Client: How does a nanobody hold a patch made largely of leucines, valines, aromatic rings and exposed backbone, with only scattered charges? That is the problem posed by this site on a bacterial protein containing the C-terminal domain of sporulation initiation factor Spo0A.

Target: METWHDGEKLLSDIYDLLYRLGLTANYTGFFRISYAIFLSVENPQRLALVTKWLYPEVAKHYGTTWQAVERNIRAAVTLIWNHRSPLLPELFGVPLPPKPRNAQFLAVVAGYFSLSPVA

Starting nanobody: QVQLVESGGGLVQAGGSLRLSCAASGSVSRINLVGWYRQAPGKQRELVAVINKPGRTKYADSVEGRSTISSDNAKNTVYLQLSSLKPEDTAVYYCNAGVLVLSGSRVFADYWGQGTQVTVSS

Here is the predicted structure of the unmutated complex.
Amino acid sequence: METWHDGEKLLSDIYDLLYRLGLTANYTGFFRISYAIFLSVENPQRLALVTKWLYPEVAKHYGTTWQAVERNIRAAVTLIWNHRSPLLPELFGVPLPPKPRNAQFLAVVAGYFSLSPVA
Amino acid sequence: QVQLVESGGGLVQAGGSLRLSCAASGSVSRINLVGWYRQAPGKQRELVAVINKPGRTKYADSVEGRSTISSDNAKNTVYLQLSSLKPEDTAVYYCNAGVLVLSGSRVFADYWGQGTQVTVSS
């Protein structure tokens, strides 16, 4: 069971990973994609219907629309893919695949932080 | 592809300790989640402990407080330290490695070791 302190550490680790992937904290999409990842680690079912479950929850948290959240995340994924951090093949494989859709990107990164046993 | 080799099992008296090792080879940079599982004769395989690449861990209730999972990334090895061993800990212990993939809806592929026997005598 995660505590308040566990959640703060997870979010901090997500920030660190995104920084290493080429995002910086002064990019508007940084905190929105971070929170989307955090929510997806907490409940992976949010990834089944991103526009109905995940993005509206992120949007509510930041006082914006789910469409803006989608655009922010899409732009962030594009920046990450163009940056080509050495970490990217470690997360997504060799050879590096084409830029993923938002939900695919979020699923891989949430999986990176997951503790769910593989079936 | 990933190969896993467990070691460190053996016969130990109740109250004793063992350190199990899971050495990985092959495409080890892809490994994200390593878990220890155990299976006693006639029982289903059960989770003992997991550790992921960021260092987060989770333990089964049956071993919480008397087990520690850790990793040595330089050696590509994950350890399970078991203490205060009981006869009910007797089982074959298996290492499982989860690899992040992006293939359809699947995020993980997994690999298993051959197992190492732990026998706890009273």
């Amino acid at each position: 069971m995660e505590t308040w302190h566990d959640g703060e550490k997870l979010l901090s680790d997500i920030y660190d990973l995104l920084y290493r992937l080429g995002l910086t904290a002064n990019y508007t999409g940084f905190f929105r994609i971070s929170y989307a990842i955090f929510l997806s680690v907490e409940n992976p079912q949010r990834l089944a219907l991103v526009t109905k479950w995940l993005y509206p929850e992120v949007a509510k948290h930041y006082g914006t629309t789910w469409q803006a959240v989608e655009r922010n995340i899409r732009a962030a994924v594009t920046l990450i893919w163009n940056h080509r951090s050495p970490l990217l093949p470690e997360l997504f494989g060799v050879p590096l695949p084409p830029k993923p859709r938002n939900a695919q990107f979020l699923a891989v990164v949430a999986g990176y932080f997951s503790l769910s046993p593989v079936a | 592809q990933v190969q896993l080799v467990e070691s460190g099992g053996g016969l130990v008296q109740a109250g004793g300790s063992l350190r199990l090792s899971c050495a990985a080879s092959g495409s080890v940079s892809r490994i994200n989640l390593v878990g220890w599982y155990r299976q006693a004769p006639g029982k289903q395989r059960e989770l003992v402990a997991v550790i992921n690449k960021p260092g987060r861990t989770k333990y089964a209730d049956s071993v919480e407080g008397r087990s520690t999972i850790s990793s040595d990334n330089a050696k590509n090895t994950v350890y399970l330290q078991l203490s205060s061993l009981k006869p009910e800990d007797t089982a074959v212990y298996y290492c499982n490695a989860g690899v992040l993939v992006l293939s359809g809806s699947r995020v993980f592929a997994d690999y298993w070791g051959q197992g190492t026997q732990v026998t706890v005598s009273s």

Consultant: We can compare each mutant with the incumbent, the best design so far. All structures and changes in binding here are computed predictions, not measurements. Numbering runs sequentially along each chain, without an antibody scheme.

Client: In the binder's CDR2, Arg56 lies against the target's Leu10 and Leu115 and hydrogen-bonds to its Phe113 backbone. What does arginine 56 to tyrosine do to affinity?

Consultant: It raises predicted affinity, giving a new incumbent. The ring meets the target's Lys9, Leu10, Phe113 and Leu115, and a hydrogen bond forms to Asp13. Tyrosine probably suits a greasy surface with an acid at its edge.

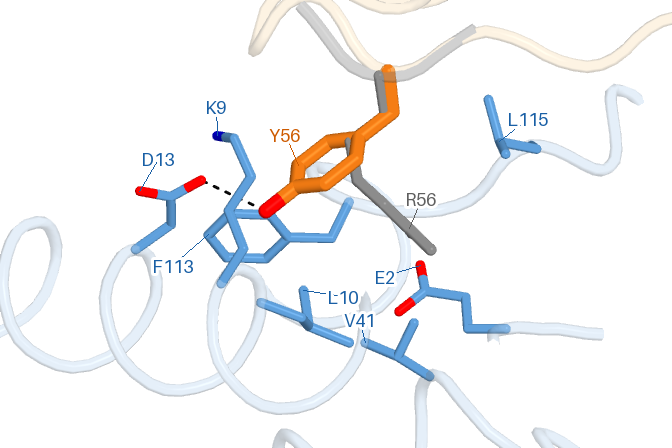
Arginine 56 to tyrosine near the target's Leu10, Asp13, Phe113 and Leu115, with the old side chain gray, the new one orange and target residues blue. Here and below, any dashes link polar atoms that lie close in one sampled model; only those that persist from model to model count as bonds in the text.

Client: Take that tyrosine 56 to phenylalanine, plus leucine 100 to phenylalanine in CDR3, where leucine touches the target's Gly111 and Tyr112. Does affinity beat the incumbent's?

Consultant: No, predicted affinity is far poorer, and no reliable complex emerges. Removing the hydroxyl forfeits the bond to the target's Asp13, and a ring at 100 may be too bulky. Either could be responsible.

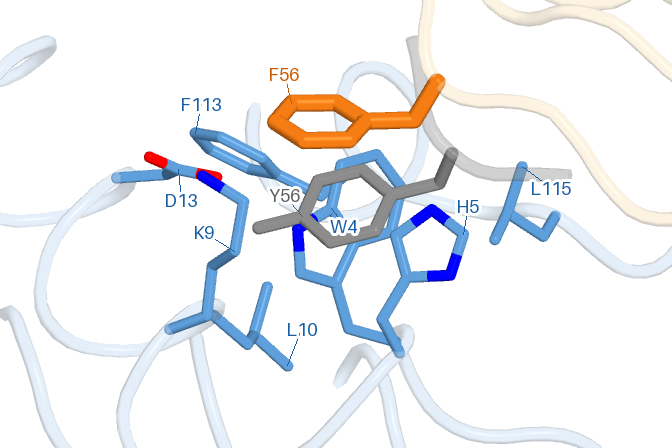
Tyrosine 56 to phenylalanine near the target's Leu10, Asp13 and Phe113.

Client: Suppose leucine 100 to valine comes with aspartate 110 to tyrosine, also in CDR3, where aspartate only grazes the target's Val118. Would the binder lose grip?

Consultant: No, its modelled grip tightens, and both mutations are kept. The pose shifts: Val100 now meets the target's Val108, Tyr110 covers its Val118, and CDR1 gains backbone bonds to its Phe92 and Val94 while losing those to Glu90 and Tyr112. A ring plausibly suits a valine neighbor better than a charge does, but the credit is shared.

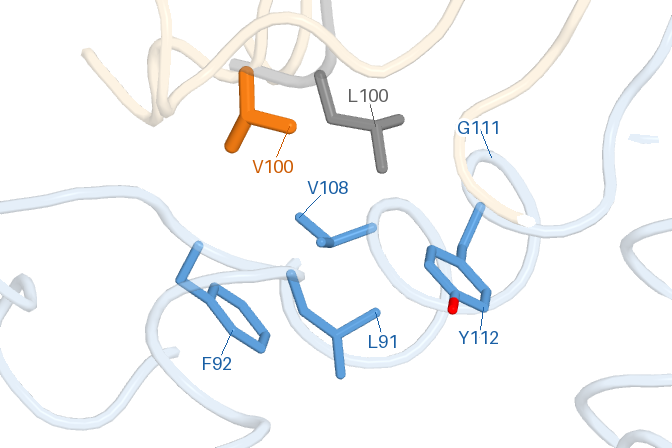
Leucine 100 to valine near the target's Val108, Gly111 and Tyr112.

Client: In CDR3, Leu102 touches the target's Phe92, Pro97, Gln104 and Val108, and Val107 touches its Ala107. True or false: leucine 102 to tyrosine with valine 107 to isoleucine would favor binding.

Consultant: False; the pair is predicted to disfavor it. Tyr102 keeps only the target's Gln104 and Val108, Ile107 moves to its Pro44 and Leu47, and CDR1 loses bonds to its Val94 and Pro95. The added bulk may displace the loops.

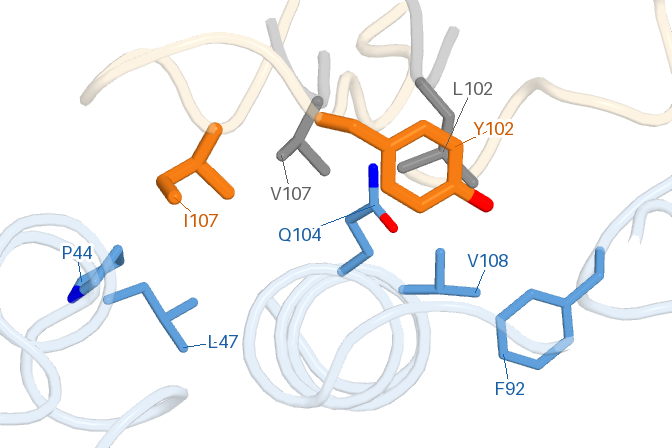
Leucine 102 to tyrosine and valine 107 to isoleucine, with the old binder laid onto the new pose, near the target's Pro44, Leu47, Gln104 and Val108.

Client: Ser105 in CDR3 has no lasting target contact. Is the serine 105 to aspartate mutant predicted to bind more strongly?

Consultant: No, it appears comparable, so the incumbent stays. The aspartate only brushes the target's Arg101, and the binder's Tyr56 loses a bond to the target's Lys9. Opposite charges probably gain little from so glancing an encounter.

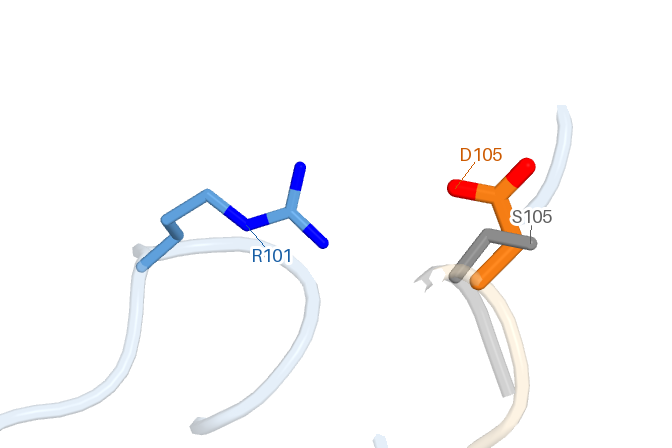
Serine 105 to aspartate near the target's Arg101.

Client: Pro54 in CDR2 rests on the target's Tyr112, while Gly98 in CDR3 has no steady partner. What do proline 54 to leucine and glycine 98 to lysine do together?

Consultant: They raise predicted affinity, and both join the incumbent. Leu54 reaches the target's Leu91 as well as Tyr112, and Lys98 bonds to its Ser116 backbone. The binder's Asn52 trades bonds to the target's Phe113 and Ser114 backbone for one to Tyr112. Fuller hydrophobic packing and the lysine's reach could each contribute.

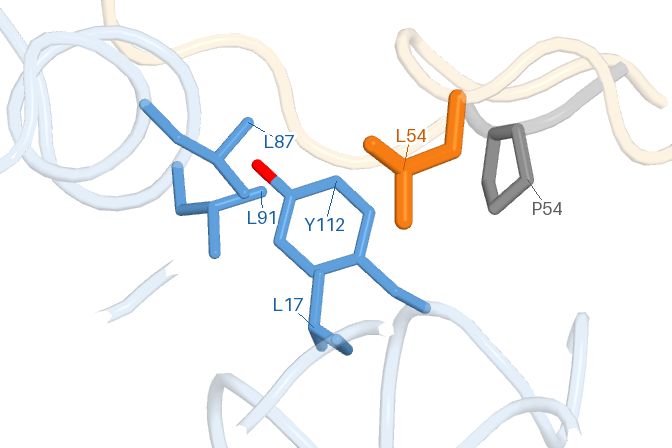
Proline 54 to leucine near the target's Leu17, Leu87, Leu91 and Tyr112.

Client: Asn52 also lies against that target tyrosine. Does asparagine 52 to leucine, with the new leucine 54 to tyrosine, give better affinity?

Consultant: No, computed affinity is much poorer, with no trustworthy pose. Leucine cannot make the asparagine's side-chain hydrogen bonds, and tyrosine may crowd position 54, though the effects cannot be separated.

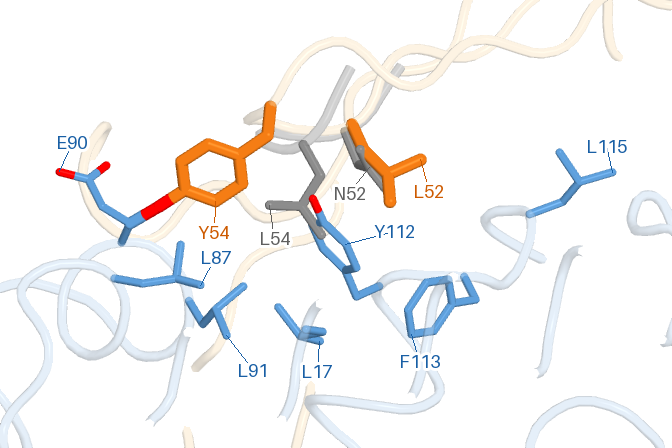
Leucine 54 to tyrosine and asparagine 52 to leucine near the target's Leu91, Tyr112 and Phe113.

Client: Ser29 in CDR1 nestles against the target's Gly93 and Val94, bonding to the latter's backbone, and Tyr110 covers the target's Val118. Would serine 29 to aspartate with tyrosine 110 to phenylalanine cost grip?

Consultant: Yes, the predicted grip loosens greatly. Phe110 still covers the target's Val118, and Asp29 keeps the backbone bond but loses Gly93. Charge beside that uncharged loop may be costly, as may the missing hydroxyl; the contacts hardly explain so large a drop.

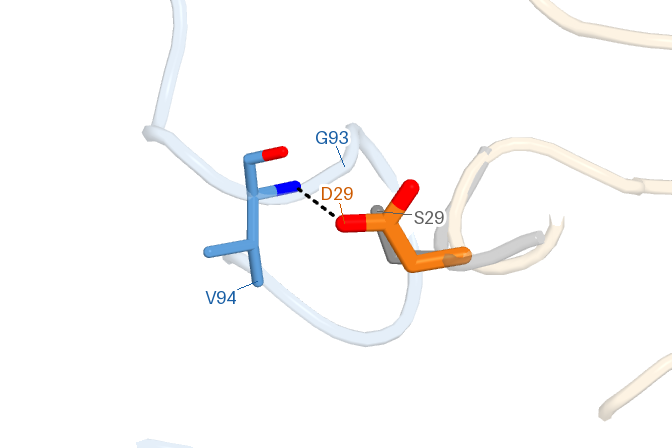
Serine 29 to aspartate near the target's Gly93 and Val94.

Client: The binder's Leu54 sits on the target's Leu91 and Tyr112, and its Leu102 now on Pro97 and Gln104. True or false: leucine 54 to tyrosine with leucine 102 to tyrosine would favor binding.

Consultant: False; modelled binding is strongly disfavored. Tyr54 keeps the same partners, and Tyr102 touches the target's Pro97 and Phe92, bonding to the latter's backbone. But the binder's Asn32 and Asn52 stop packing against the target's Tyr112, so the rings may prop the interface open.

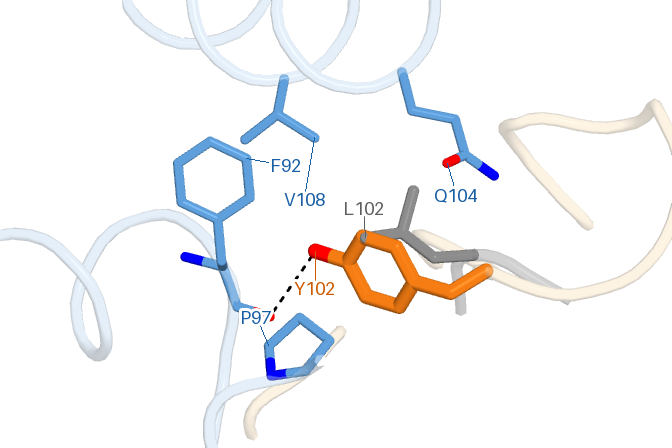
Leucine 102 to tyrosine near the target's Phe92, Pro97 and Gln104.

Client: Back to the binder's Asn52, bonded to the target's Tyr112 backbone. Is asparagine 52 to aspartate alone predicted to bind more strongly?

Consultant: No, it appears weaker. Asp52 touches the target's Tyr112 and Leu115, but the bond is gone. Like leucine, aspartate has no side-chain donor, which suggests this spot needs one for a backbone carbonyl.

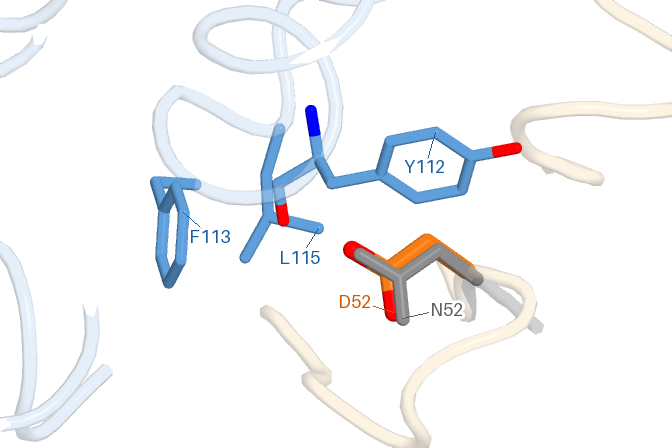
Asparagine 52 to aspartate near the target's Tyr112, Phe113 and Leu115.

Client: The binder's Lys98 bonds to the target's Ser116 backbone, and its Val107 touches Gln104 and Ala107. What does lysine 98 to arginine with valine 107 to isoleucine do?

Consultant: It reduces predicted affinity. Ile107 keeps the same neighbors, but Arg98 bonds to the target's Gly111 backbone instead, and the binder's Tyr56 loses the target's Asp13. Either larger side chain might nudge the binder out of register.

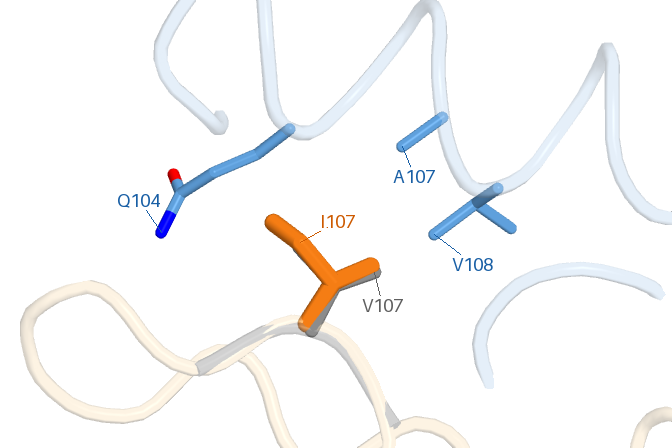
Valine 107 to isoleucine near the target's Gln104, Ala107 and Val108.

Client: In CDR2, Lys53 bonds to the target's Glu90 backbone, and Thr57 skims its Leu115. Does lysine 53 to arginine with threonine 57 to leucine improve on the incumbent?

Consultant: No, predicted affinity is about equal, so neither is kept. Arg53 preserves the bond and adds some packing on the target's Glu90, while Leu57 remains peripheral. Either basic residue seems able to serve at 53.

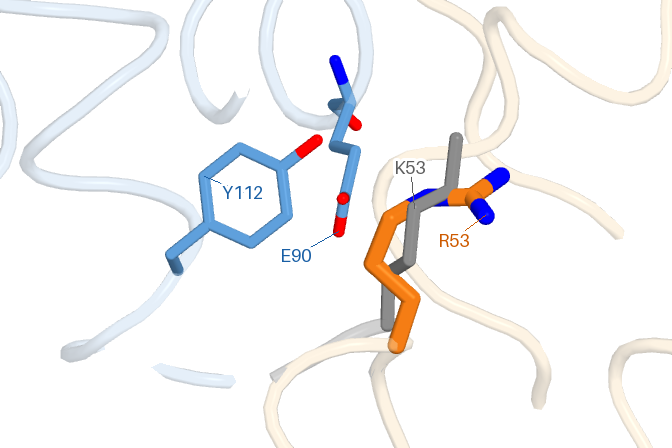
Lysine 53 to arginine near the target's Glu90 and Tyr112.

Client: Gly104 in CDR3 bonds through its backbone to the target's Arg101 and Gln104. Would glycine 104 to serine loosen the grip, combined with leucine 54 to aspartate beside the target's Leu91 and Tyr112?

Consultant: Yes, the modelled grip loosens sharply. Asp54 loses the target's Leu91 and sits near its Glu90, a like charge. Ser104 loses the backbone bonds, and the binder's Tyr56 loses the target's Asp13. Repulsion and a disturbed loop could both matter.

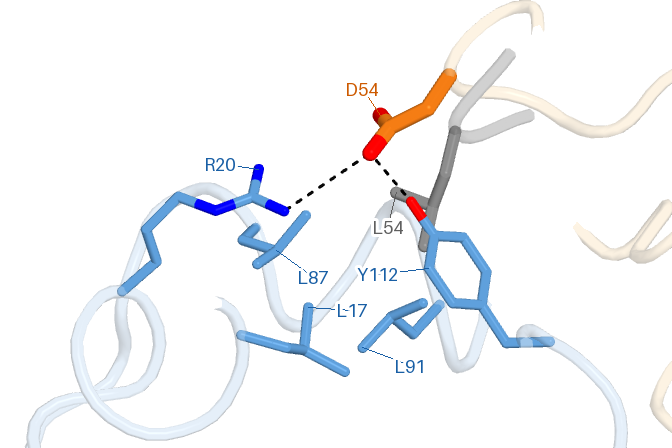
Leucine 54 to aspartate near the target's Leu87, Leu91 and Tyr112.

Client: True or false: serine 29 to asparagine alone, where the binder meets the target's Gly93 and Val94, would favor binding.

Consultant: False; it is predicted to disfavor binding. The bond to the target's Val94 survives, but packing on both residues goes, as does the binder's Lys98 bond. Since aspartate also loses the target's Gly93, serine's small size probably matters.

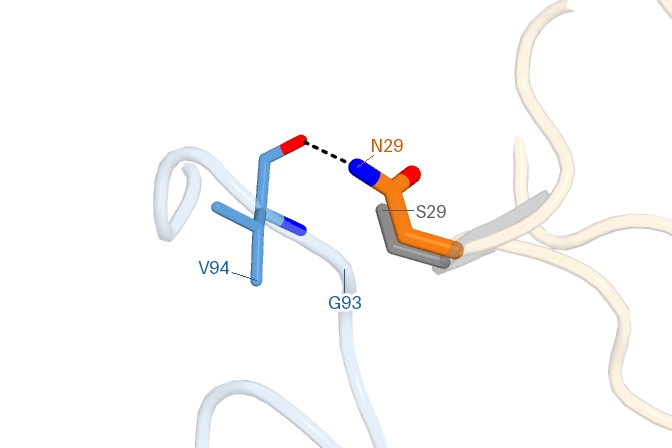
Serine 29 to asparagine near the target's Gly93 and Val94.

Client: Val50 in CDR2 grazes the target's Leu115 and Pro117. Is valine 50 to isoleucine predicted to bind more strongly when paired with glycine 104 to threonine, at the glycine bonded to the target's Arg101 and Gln104?

Consultant: No, it appears weaker. Ile50 settles onto the target's Leu115, but Thr104 loses the glycine's bonds, as serine does. The binder's Ser103 gains one to the target's Gln104, while its Lys98 loses Ser116. The loop may need glycine's flexibility, although neither substitution at 104 comes alone.

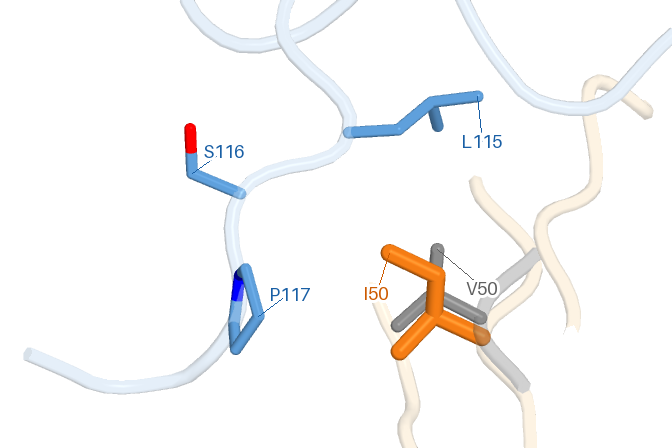
Valine 50 to isoleucine near the target's Leu115, Ser116 and Pro117.

Client: Lys58 in CDR2 lies along the target's Leu115 and bonds to its backbone. What does lysine 58 to leucine do?

Consultant: It greatly reduces predicted affinity, leaving no dependable pose. Lysine offers a greasy stem and a hydrogen-bonding tip; leucine offers only grease, so the tip is probably important.

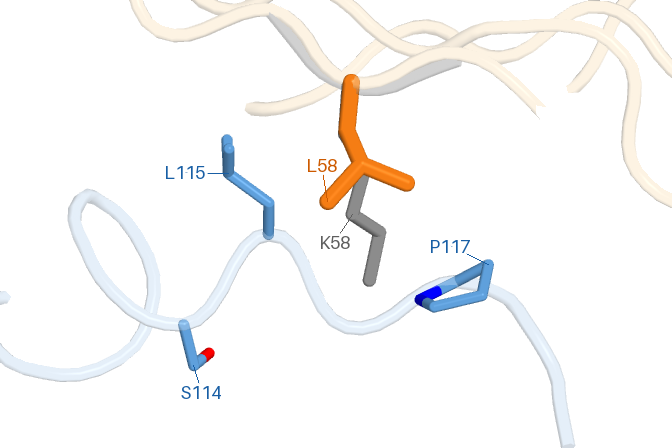
Lysine 58 to leucine, with the mutant laid onto the earlier design's pose, near the target's Ser114, Leu115 and Pro117.

Client: Asn96, at the base of CDR3, scarcely reaches the target's Val118. Does asparagine 96 to arginine give better affinity?

Consultant: No, predicted affinity is poorer. Arg96 touches the target's Pro117 and bonds to its backbone, but the binder's Tyr37 and Tyr110 lose the target's Val118, and its Lys98 loses Ser116. The new contact apparently displaces more than it adds.

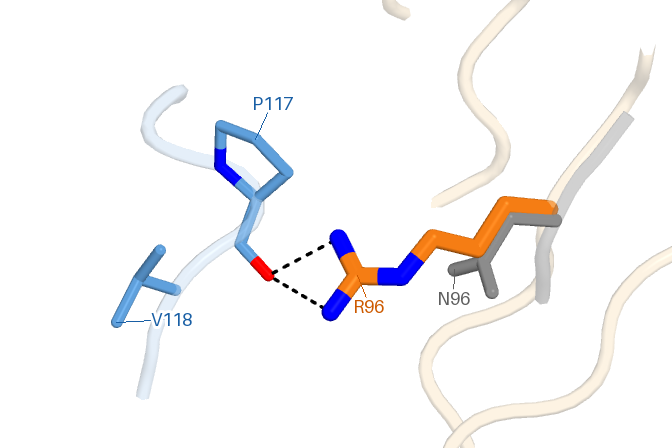
Asparagine 96 to arginine near the target's Pro117 and Val118.

Client: Which design comes out best overall?

Consultant: The incumbent carrying Leu54, Tyr56, Lys98, Val100 and Tyr110. It is predicted to bind far better than the start, with a confidently modelled interface.

Final nanobody: QVQLVESGGGLVQAGGSLRLSCAASGSVSRINLVGWYRQAPGKQRELVAVINKLGYTKYADSVEGRSTISSDNAKNTVYLQLSSLKPEDTAVYYCNAKVVVLSGSRVFAYYWGQGTQVTVSS

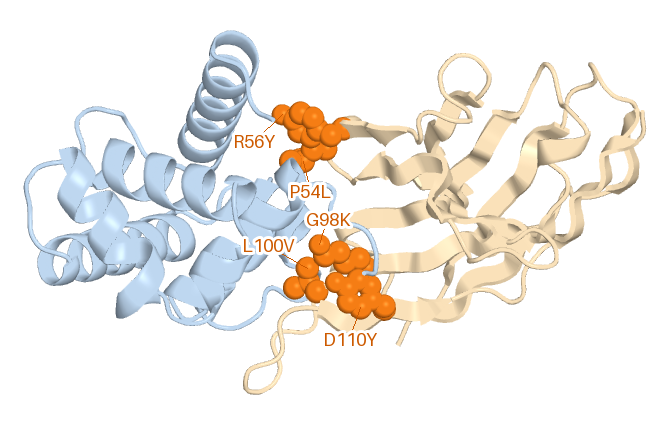
The whole final complex, with the target pale blue, the binder pale orange and side chains that differ from the start as orange spheres.

Client: So what does this target want from a binder?

Consultant: The predictions favor well-fitted hydrophobic contacts among hydrogen bonds to the target's backbone. The clearest gain is binder Tyr56, covering the target's Phe113 and Leu115 while bonding to Asp13. Binder Leu54 on the target's Leu91 and Tyr112, Val100 on Val108, Tyr110 on Val118 and Lys98 at Ser116 are also favored, though each arrives in a pair.

For the target's exposed backbone, they favor a small serine at binder position 29, an amide donor at 52, lysine at 58, a basic residue at 53 and probably glycine at 104. They disfavor aspartate at 52, asparagine at 29, leucine at 58 and arginine at 96. On evidence from paired mutations only, avoid aspartate at 29 or 54, rings at 54, 100 or 102, and isoleucine at 107.